Designing a nanobody against a YmaF family protein

The target is a YmaF family protein from Eubacteriales.

Target sequence: MNEDIKKPCHPKQHVHEVTGSVKIAGCCEYAHNHRFATVSSEAIPCDGTHVHEVKFQTDSCNGHTHEFCGTSSPAIDVGCGKHVHLIKGCTSMDAGHKHDFIVATLIENPVCD

Starting nanobody, numbered sequentially along the chain: QVQLQESGGGSVQPGGSLTLSCAASGYISRNTIFGWFRQAPGKENEGVAAISVRTGSTTYADSVKGRFTISRDNAKDTVYLRMNSLKPEDTAIYYCASVDLNYEYGDKAAYWGQGTQVTVSS

Computed backbone of the complex, before any changes:
């Protein structure tokens, strides 16, 4: 193979779908959680790997929502040339409380193909 | 149904070493990822290291690369974080976490422990 053959798009720009639920918060009849579904930023290069920014607003429960903005773990290989990222965090304080969560992204989706 | 218990934290001088342990009990599938996260006062959670059960692949944050090593004992369902050349900025509560990539019940796919304090005093 000569150098004129275009290298694979690696590191190809890509995003990850991020879906999940936050941990239950609240007491007694007010115990509840929220769900979220979003798409990460494009990859942000780091030394030998990359991360993504993740931002979401949860669904509404009991008339309120929560927000999150944060940075993922570095890429974690999961086989077949695919990777995911983990995010552990805590939502915004809304309606007098917040929720903890941890989530894995789905595998990457290229933005150029 | 997974319980994680961190241990091995403590106080050390800069340049010192610690090894954190995370004992996992309950069902650990082959599609589990274990991770170490840390949180210093006033800062966001930082993913420090992770290991895939299925592939054995490891990853590290830039801030700890070359100094920290994650490993797993196949026989004991225990995950370790060997921390060398510790710096004051490594001071944080360290949490072990597990995420099962194939678990269809969202809030049952991910667990973390209560954390263990690491303090590196100058």
């Amino acid at each position: 193979m000569n150098e004129d053959i275009k290298k694979p798009c690696h590191p190809k720009q890509h995003v990850h779908e991020v879906t999940g639920s936050v941990k239950i918060a609240g007491c007694c009849e007010y115990a509840h959680n929220h769900r979220f579904a979003t798409v990460s930023s494009e990859a942000i290069p780091c030394d030998g790997t990359h991360v993504h920014e993740v931002k979401f607003q949860t669904d509404s429960c009991n008339g309120h929502t929560h927000e999150f903005c944060g940075t993922s773990s570095p890429a974690i290989d999961v086989g077949c040339g695919k990777h995911v990222h983990l995010i552990k965090g805590c939502t915004s304080m809304d309606a007098g409380h917040k929720h903890d969560f941890i989530v894995a992204t789905l595998i990457e989706n290229p933005v150029c193909d | 149904q997974v319980q994680l218990q961190e241990s091995g934290g403590g106080s050390v001088q800069p340049g010192g070493s610690l090894t954190l342990s995370c004992a996992a009990s309950g069902y650990i599938s082959r599609n589990t990822i274990f991770g170490w996260f840390r949180q210093a006062p006033g800062k966001e959670n930082e993913g420090v290291a992770a290991i895939s059960v299925r592939t054995g692949s490891t990853t590290y944050a830039d801030s700890v690369k070359g100094r920290f090593t994650i490993s797993r004992d196949n026989a004991k369902d225990t995950v370790y974080l060997r921390m060398n050349s510790l710096k004051p900025e490594d001071t944080a509560i360290y949490y072990c976490a597990s995420v099962d990539l194939n678990y269809e019940y969202g809030d049952k796919a991910a667990y973390w422990g209560q954390g263990t304090q690491v303090t590196v005093s100058s």

None of these binders has been made or assayed, so every structure and every effect on binding is a prediction.

What happens if the binder's threonine 59, in CDR2, changes to asparagine? The substitution is predicted to impair binding severely. Thr59 hydrogen-bonds to the backbone of target Ala75 and rests against Ile76, whereas the mutant has no reliable placement on the target. Asparagine can also form hydrogen bonds, but it lacks threonine's methyl group, which may matter in this setting. The starting design remains the template, the best design so far and the basis for the next mutant.

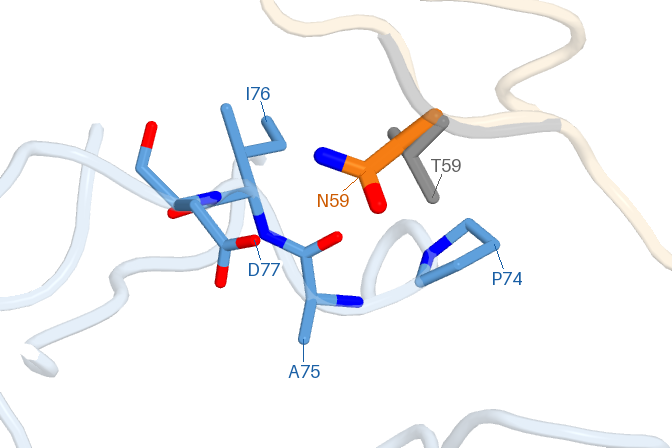
Threonine 59 to asparagine, overlaid on the template's pose, with the old side chain gray, the new one orange and target Pro74 to Asp77 blue. These views use one predicted model apiece and draw its polar contacts as dashes; the text goes by what most predictions agree on, which may be fewer bonds.

How does valine 99 to tryptophan, in CDR3, fare? It ranks far worse than the template. Val99 sits against a hydrophobic patch formed by target Leu86, Ile102 and Ala104, and no convincing complex emerges with tryptophan. The indole ring is probably too bulky for the space valine occupies.

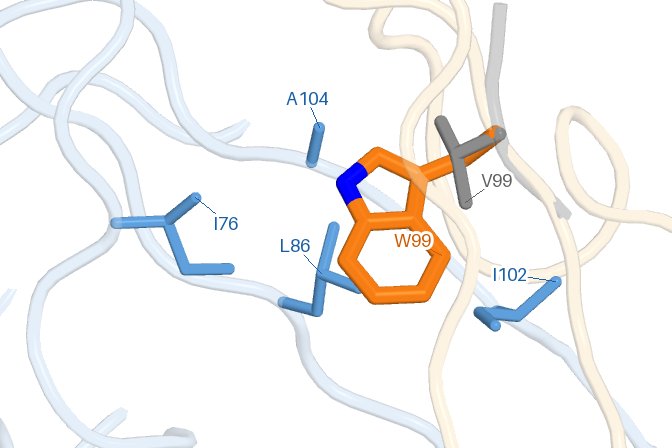
Valine 99 to tryptophan, overlaid on the template's pose beside target Leu86, Ile102 and Ala104.

What about arginine 54 to isoleucine, in CDR2? Predicted binding is essentially unchanged, and the template stays. Arg54 donates a hydrogen bond to the backbone of target Val78, while Ile54 makes no lasting contact with the target. That bond therefore seems to contribute little.

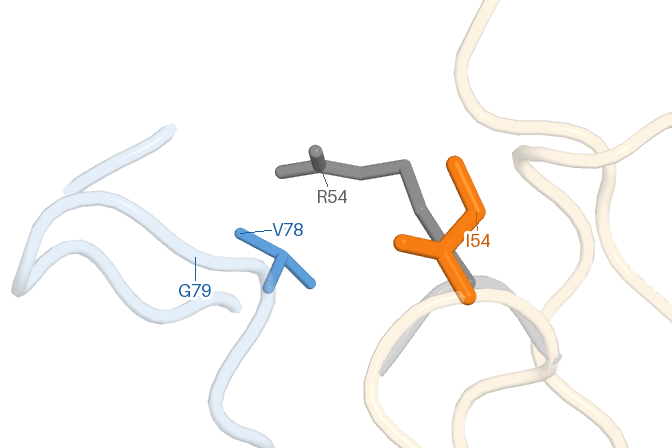
Arginine 54 to isoleucine, near target Val78 and Gly79.

Does leucine 101 to phenylalanine, in CDR3, make a difference? It is expected to hurt a great deal. Leu101 leans on target Val78, and with phenylalanine the binder's position becomes uncertain. Both side chains are hydrophobic, so the difficulty may lie in fitting a larger, rigid ring where a branched chain sits.

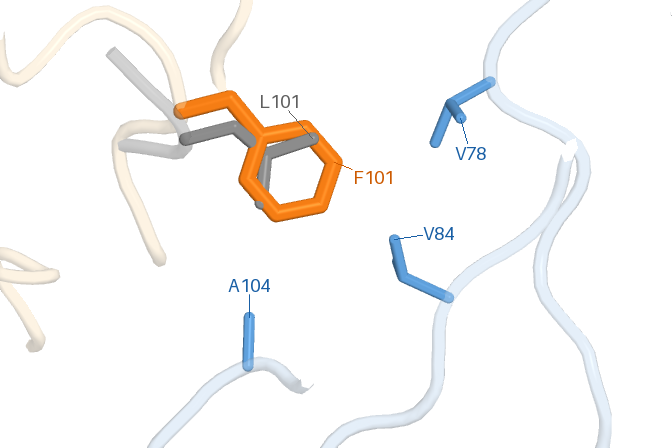
Leucine 101 to phenylalanine, superimposed on the template's pose with target Val78, Val84 and Ala104.

What follows from changing threonine 55 to lysine, in CDR2? The mutant is predicted to bind much more weakly. Thr55 lies against target Val78, but the lysine version finds no dependable binding mode. A charged group may be poorly suited to this nonpolar neighbor.

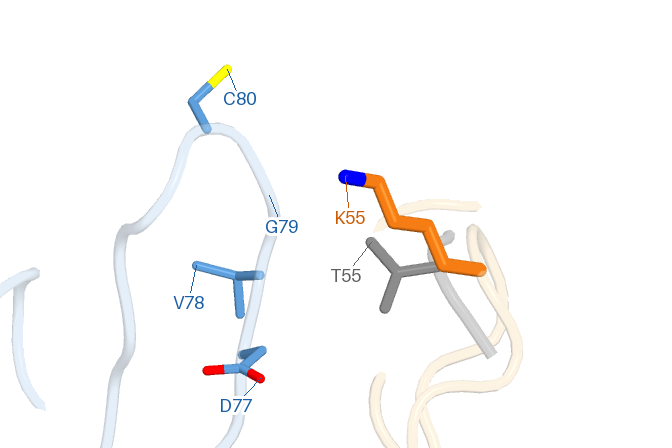
Threonine 55 to lysine, overlaid on the template's pose near target Asp77 to Cys80.

How does valine 99 to leucine compare with the template? It ranks about level and is not kept. Leu99 retains the contacts with target Leu86, Ile102 and Ala104 and also reaches Val103, while the binder's Glu104 now meets target Leu106. The site appears to tolerate a slightly larger aliphatic side chain, although added contacts do not automatically make a better design.

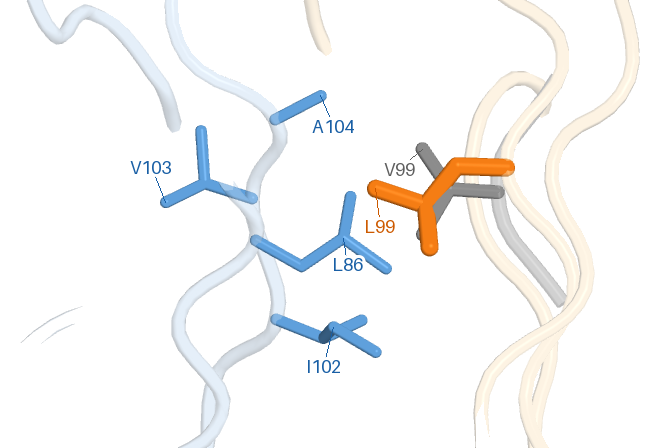
Valine 99 to leucine, with target Leu86, Ile102, Val103 and Ala104.

What if isoleucine 33 to threonine, in CDR1, is paired with alanine 50 to threonine, in CDR2? The modelled interface deteriorates sharply. In the template both residues touch target Ile76, and Ile33 also reaches target Leu86; the double mutant cannot be placed with confidence. Bringing hydroxyl groups to this greasy surface is a plausible cause, but neither substitution can be blamed individually.

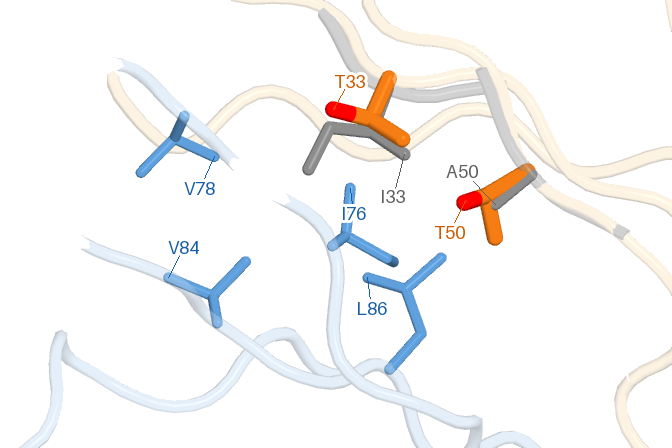
Isoleucine 33 and alanine 50 each changed to threonine, overlaid on the template's pose near target Ile76 and Leu86.

And valine 99 to alanine together with leucine 101 to arginine? This pair is predicted to impair binding greatly. Val99 covers target Leu86, Ile102 and Ala104, and Leu101 meets target Val78, but the mutant yields no trustworthy arrangement. Alanine could leave a gap and arginine could put charge against a nonpolar surface, and either might be enough.

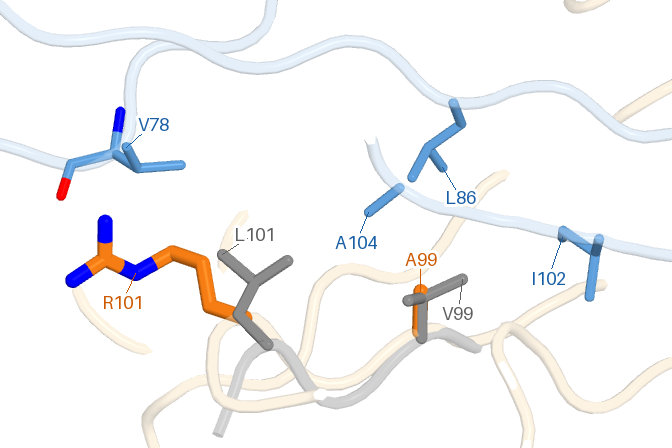
Valine 99 to alanine and leucine 101 to arginine, set on the template's pose with target Val78, Leu86, Ile102 and Ala104.

What does threonine 55 to tyrosine do? It is predicted to improve binding, and this mutant becomes the template. Where threonine touches only target Val78, Tyr55 spreads across Val78 and Gly79. Glycine leaves its backbone exposed, which probably gives a flat ring a good surface to lie on. The binder's Arg54 loses its hydrogen bond to the target's Val78 backbone, in keeping with the earlier sign that this bond is dispensable.

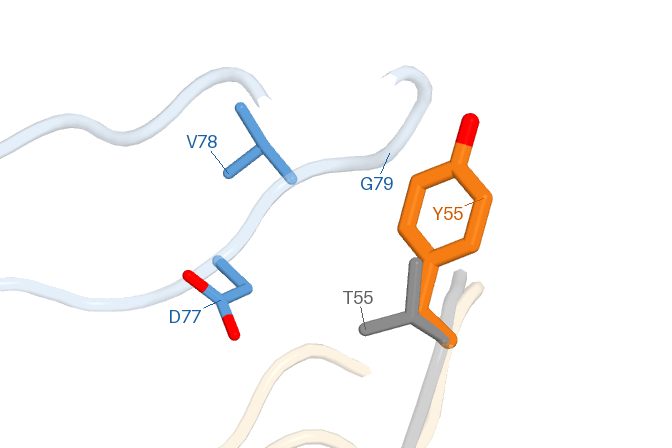
Threonine 55 to tyrosine, beside target Asp77, Val78 and Gly79.

How do leucine 101 to valine and aspartate 107 to asparagine, both in CDR3, work together? They rank far worse than the new template. There, Leu101 only grazes target Val78 and Ala104, and Asp107 lies against target Lys23; the mutant has no well-defined bound position. Removing a negative charge beside lysine may cost an attraction, or valine may alter the loop's shape, but the two effects cannot be separated.

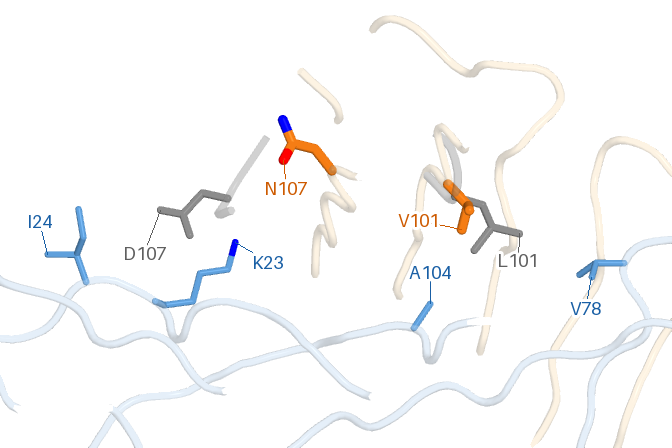
Leucine 101 to valine and aspartate 107 to asparagine, overlaid on the template's pose with target Lys23, Val78 and Ala104.

What is the effect of serine 57 to lysine, in CDR2? It is expected to hurt badly. Ser57 sits against target Asp77 and hydrogen-bonds to its backbone, and with lysine no credible complex is found. Opposite charges might look like a natural match, but a long side chain probably cannot reproduce serine's close approach to the backbone.

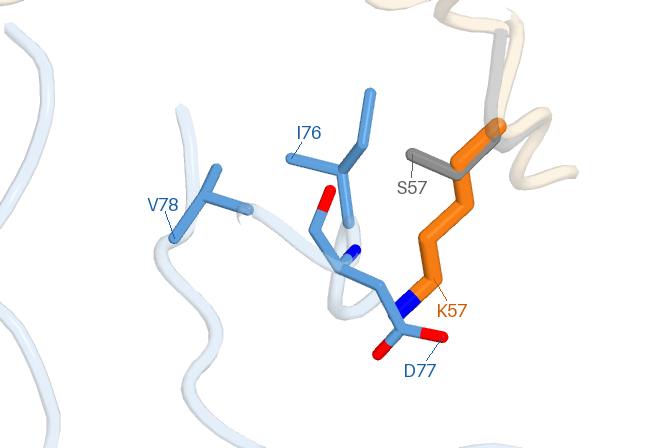
Serine 57 to lysine, superimposed on the template's pose near target Ile76, Asp77 and Val78.

What happens on changing alanine 50 to phenylalanine? The modelled interface improves, and Phe50 joins Tyr55 in the template. Ala50 scarcely reaches target Ile76, whereas the ring presses against Ser73, Ile76 and Leu86, apparently filling a largely hydrophobic space. The gain comes even though the binder's Ile33 lets go of target Leu86 and its Ser57 loses both the hydrogen bond and the packing with target Asp77.

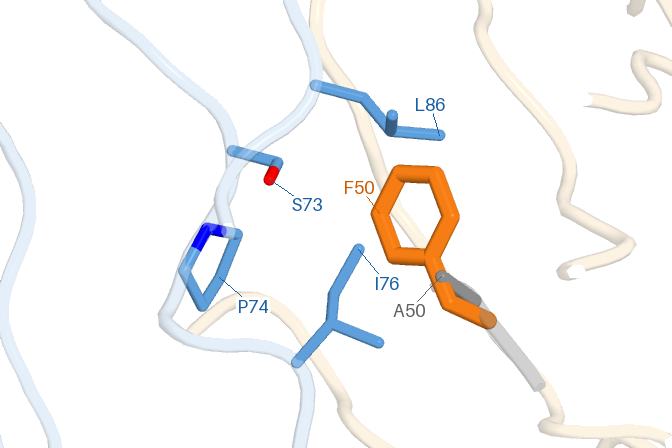
Alanine 50 to phenylalanine, with target Ser73, Pro74, Ile76 and Leu86.

How does threonine 59 to asparagine fare when combined with alanine 110 to glycine, in CDR3? The mutant is predicted to bind more tightly, and both substitutions are carried forward. Thr59 touches target Pro74 and Ile76 and bonds to the Ala75 backbone. Asn59 keeps that bond, lies against target Ala75 and Ile76, and adds hydrogen bonds to the backbone and side chain of Asp77. Gly110 gives up alanine's contact with target Ile102 but still bonds to Lys23 through its own backbone. Elsewhere, the binder's Phe50 reaches target Pro74 and its Tyr105 reaches target Gly20.

The new hydrogen bonds are a tempting explanation, yet Asn59 alone ranks far worse in the starting design. Its effect seems to depend on Phe50, Tyr55 or Gly110, so the credit here belongs to the pair of substitutions.

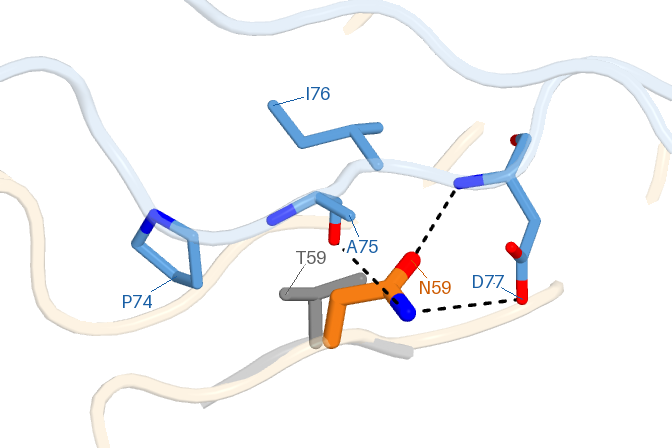
Threonine 59 to asparagine, beside target Pro74, Ala75, Ile76 and Asp77.

What if phenylalanine 50 now returns to alanine? The mutant ranks far worse. Phe50 contacts target Ser73, Pro74, Ile76 and Leu86, and without its ring the binder has no clear resting place. A methyl group presumably cannot span this surface, which suggests that the template relies on the ring.

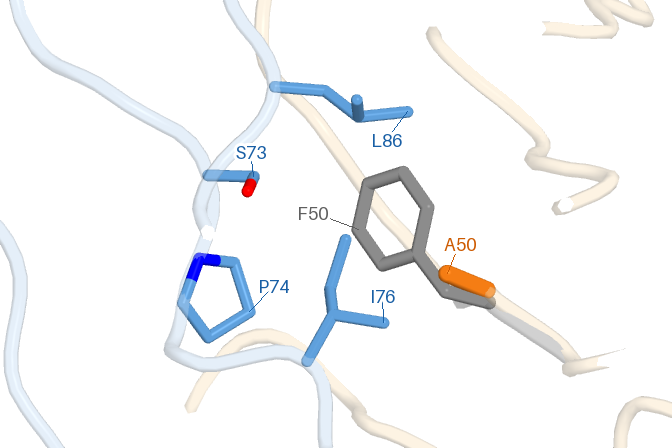
Phenylalanine 50 to alanine, overlaid on the template's pose with target Ser73, Pro74, Ile76 and Leu86.

What comes of serine 57 to isoleucine along with aspartate 107 to glutamate? The modelled interface deteriorates markedly, and the binder shifts on the target. Ile57 makes fuller contact with target Asp77 than serine does, but Glu107 merely brushes target Ser21, where the backbone of Asp107 bonds to target Lys23. The binder's Asn59 also loses its packing and hydrogen bond with target Ala75 and its bond to the Asp77 side chain. A local gain in packing seems to be outweighed by these losses, though either substitution could cause the shift.

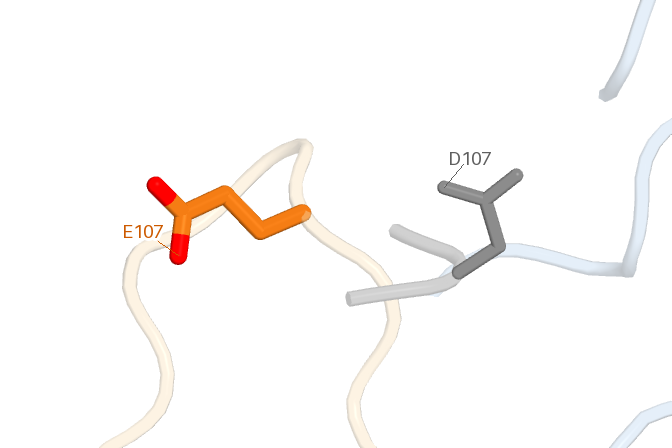
Aspartate 107 to glutamate, with the template laid onto the mutant's pose and no target residue near enough to draw.

How does the design respond to phenylalanine 50 to tyrosine? It is predicted to bind far more weakly. Tyr50 touches the same target residues, Ser73, Pro74, Ile76 and Leu86, while the binder's framework Asn45 loses contact with target Lys88. The contacts do not readily explain so large a drop. One possibility is that the hydroxyl is buried without a hydrogen-bonding partner.

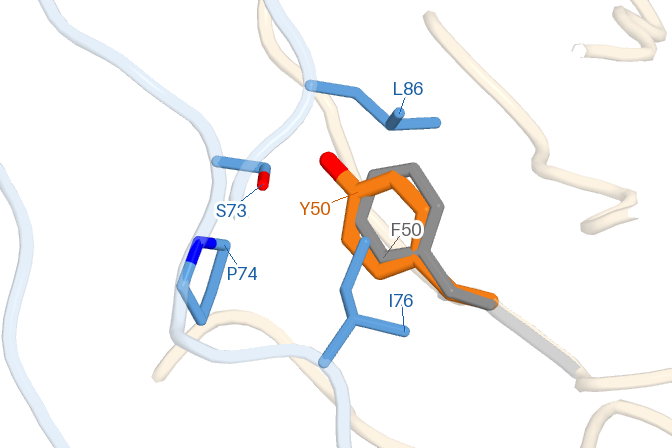
Phenylalanine 50 to tyrosine, among target Ser73, Pro74, Ile76 and Leu86.

What about valine 99 to proline? It is expected to hurt severely. In this template Val99 rests on target Leu86 and Ile102, and the proline mutant gives no reliable complex. Proline is close to valine in size, but it restricts the backbone and lacks an amide hydrogen, so it may distort the start of CDR3.

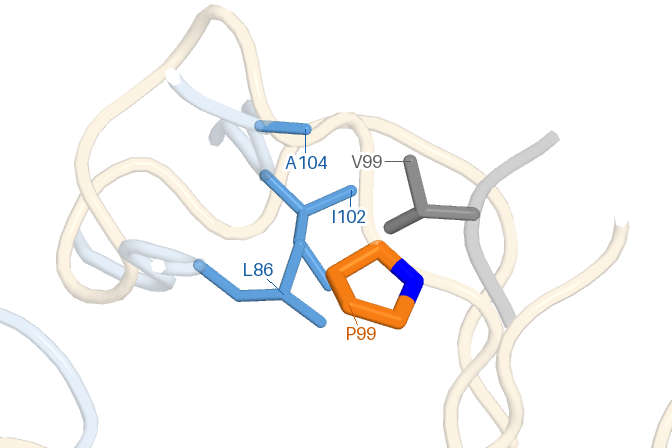
Valine 99 to proline, set on the template's pose near target Leu86, Ile102 and Ala104.

Where does asparagine 59 to tryptophan, combined with valine 99 to tryptophan, rank? It ranks far worse, leaving the template unchanged. Asn59 bonds to target Ala75 and Asp77, and Val99 fits against target Leu86 and Ile102, but the mutant's placement is unresolved. Trp99 alone is already predicted to be very damaging in the starting design, so this result says little about Trp59 itself.

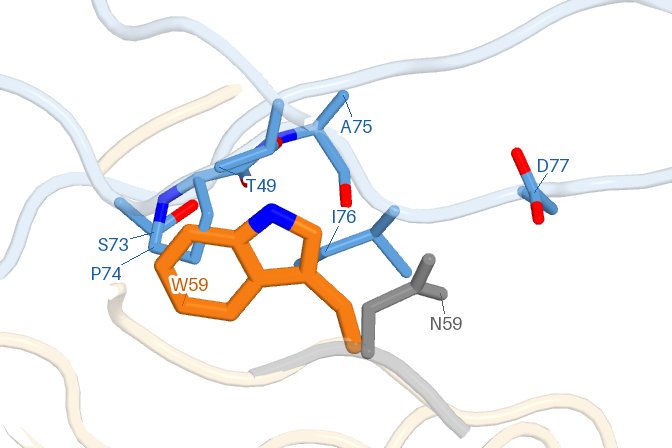
Asparagine 59 to tryptophan, overlaid on the template's pose with target Thr49 and Ser73 to Asp77.

The best design overall carries alanine 50 to phenylalanine, threonine 55 to tyrosine, threonine 59 to asparagine and alanine 110 to glycine. It ranks far better than the starting nanobody, and its interface is modelled with confidence.

Final sequence: QVQLQESGGGSVQPGGSLTLSCAASGYISRNTIFGWFRQAPGKENEGVAFISVRYGSTNYADSVKGRFTISRDNAKDTVYLRMNSLKPEDTAIYYCASVDLNYEYGDKAGYWGQGTQVTVSS

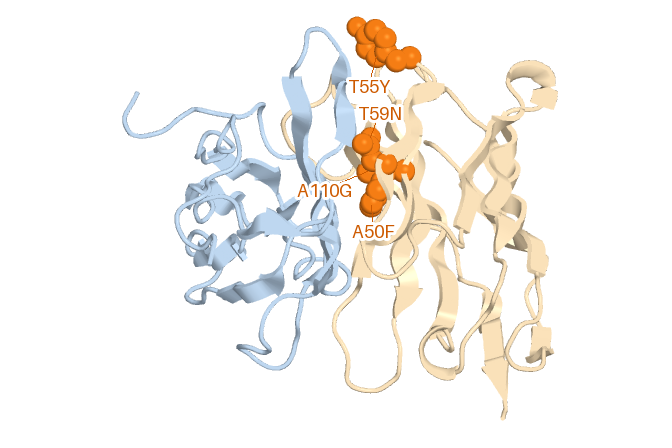
The whole final complex, with the target pale blue, the binder pale orange and the side chains that differ from the start as orange spheres.

The predictions favor a binder that covers the target's hydrophobic Ile76, Val78, Leu86 and Ile102 with closely fitting side chains. In CDR2, that means phenylalanine at 50, in preference to alanine or tyrosine, and tyrosine at 55 over target Val78 and Gly79. Binder position 59 suits a compact hydrogen-bonding residue facing target Ala75 to Asp77, with asparagine favored in the company of Phe50, Tyr55 and Gly110. In CDR3, position 99 suits valine or leucine, and Leu101 and Asp107 are best retained, as is Ile33 in CDR1, although the evidence for 33 and 107 comes only from paired substitutions.

The binder's framework also shares in the modelled interface, with Phe37 and Trp112 against target Lys88 and Ile102, and Asn45 bonded to target Lys88, though no mutant probes these positions. Its Arg54 appears replaceable. The predictions argue against lysine at binder positions 55 and 57, tryptophan or proline at 99 and phenylalanine at 101, and against combinations that put polar groups on the hydrophobic patch or disturb the hydrogen bonds of Asn59.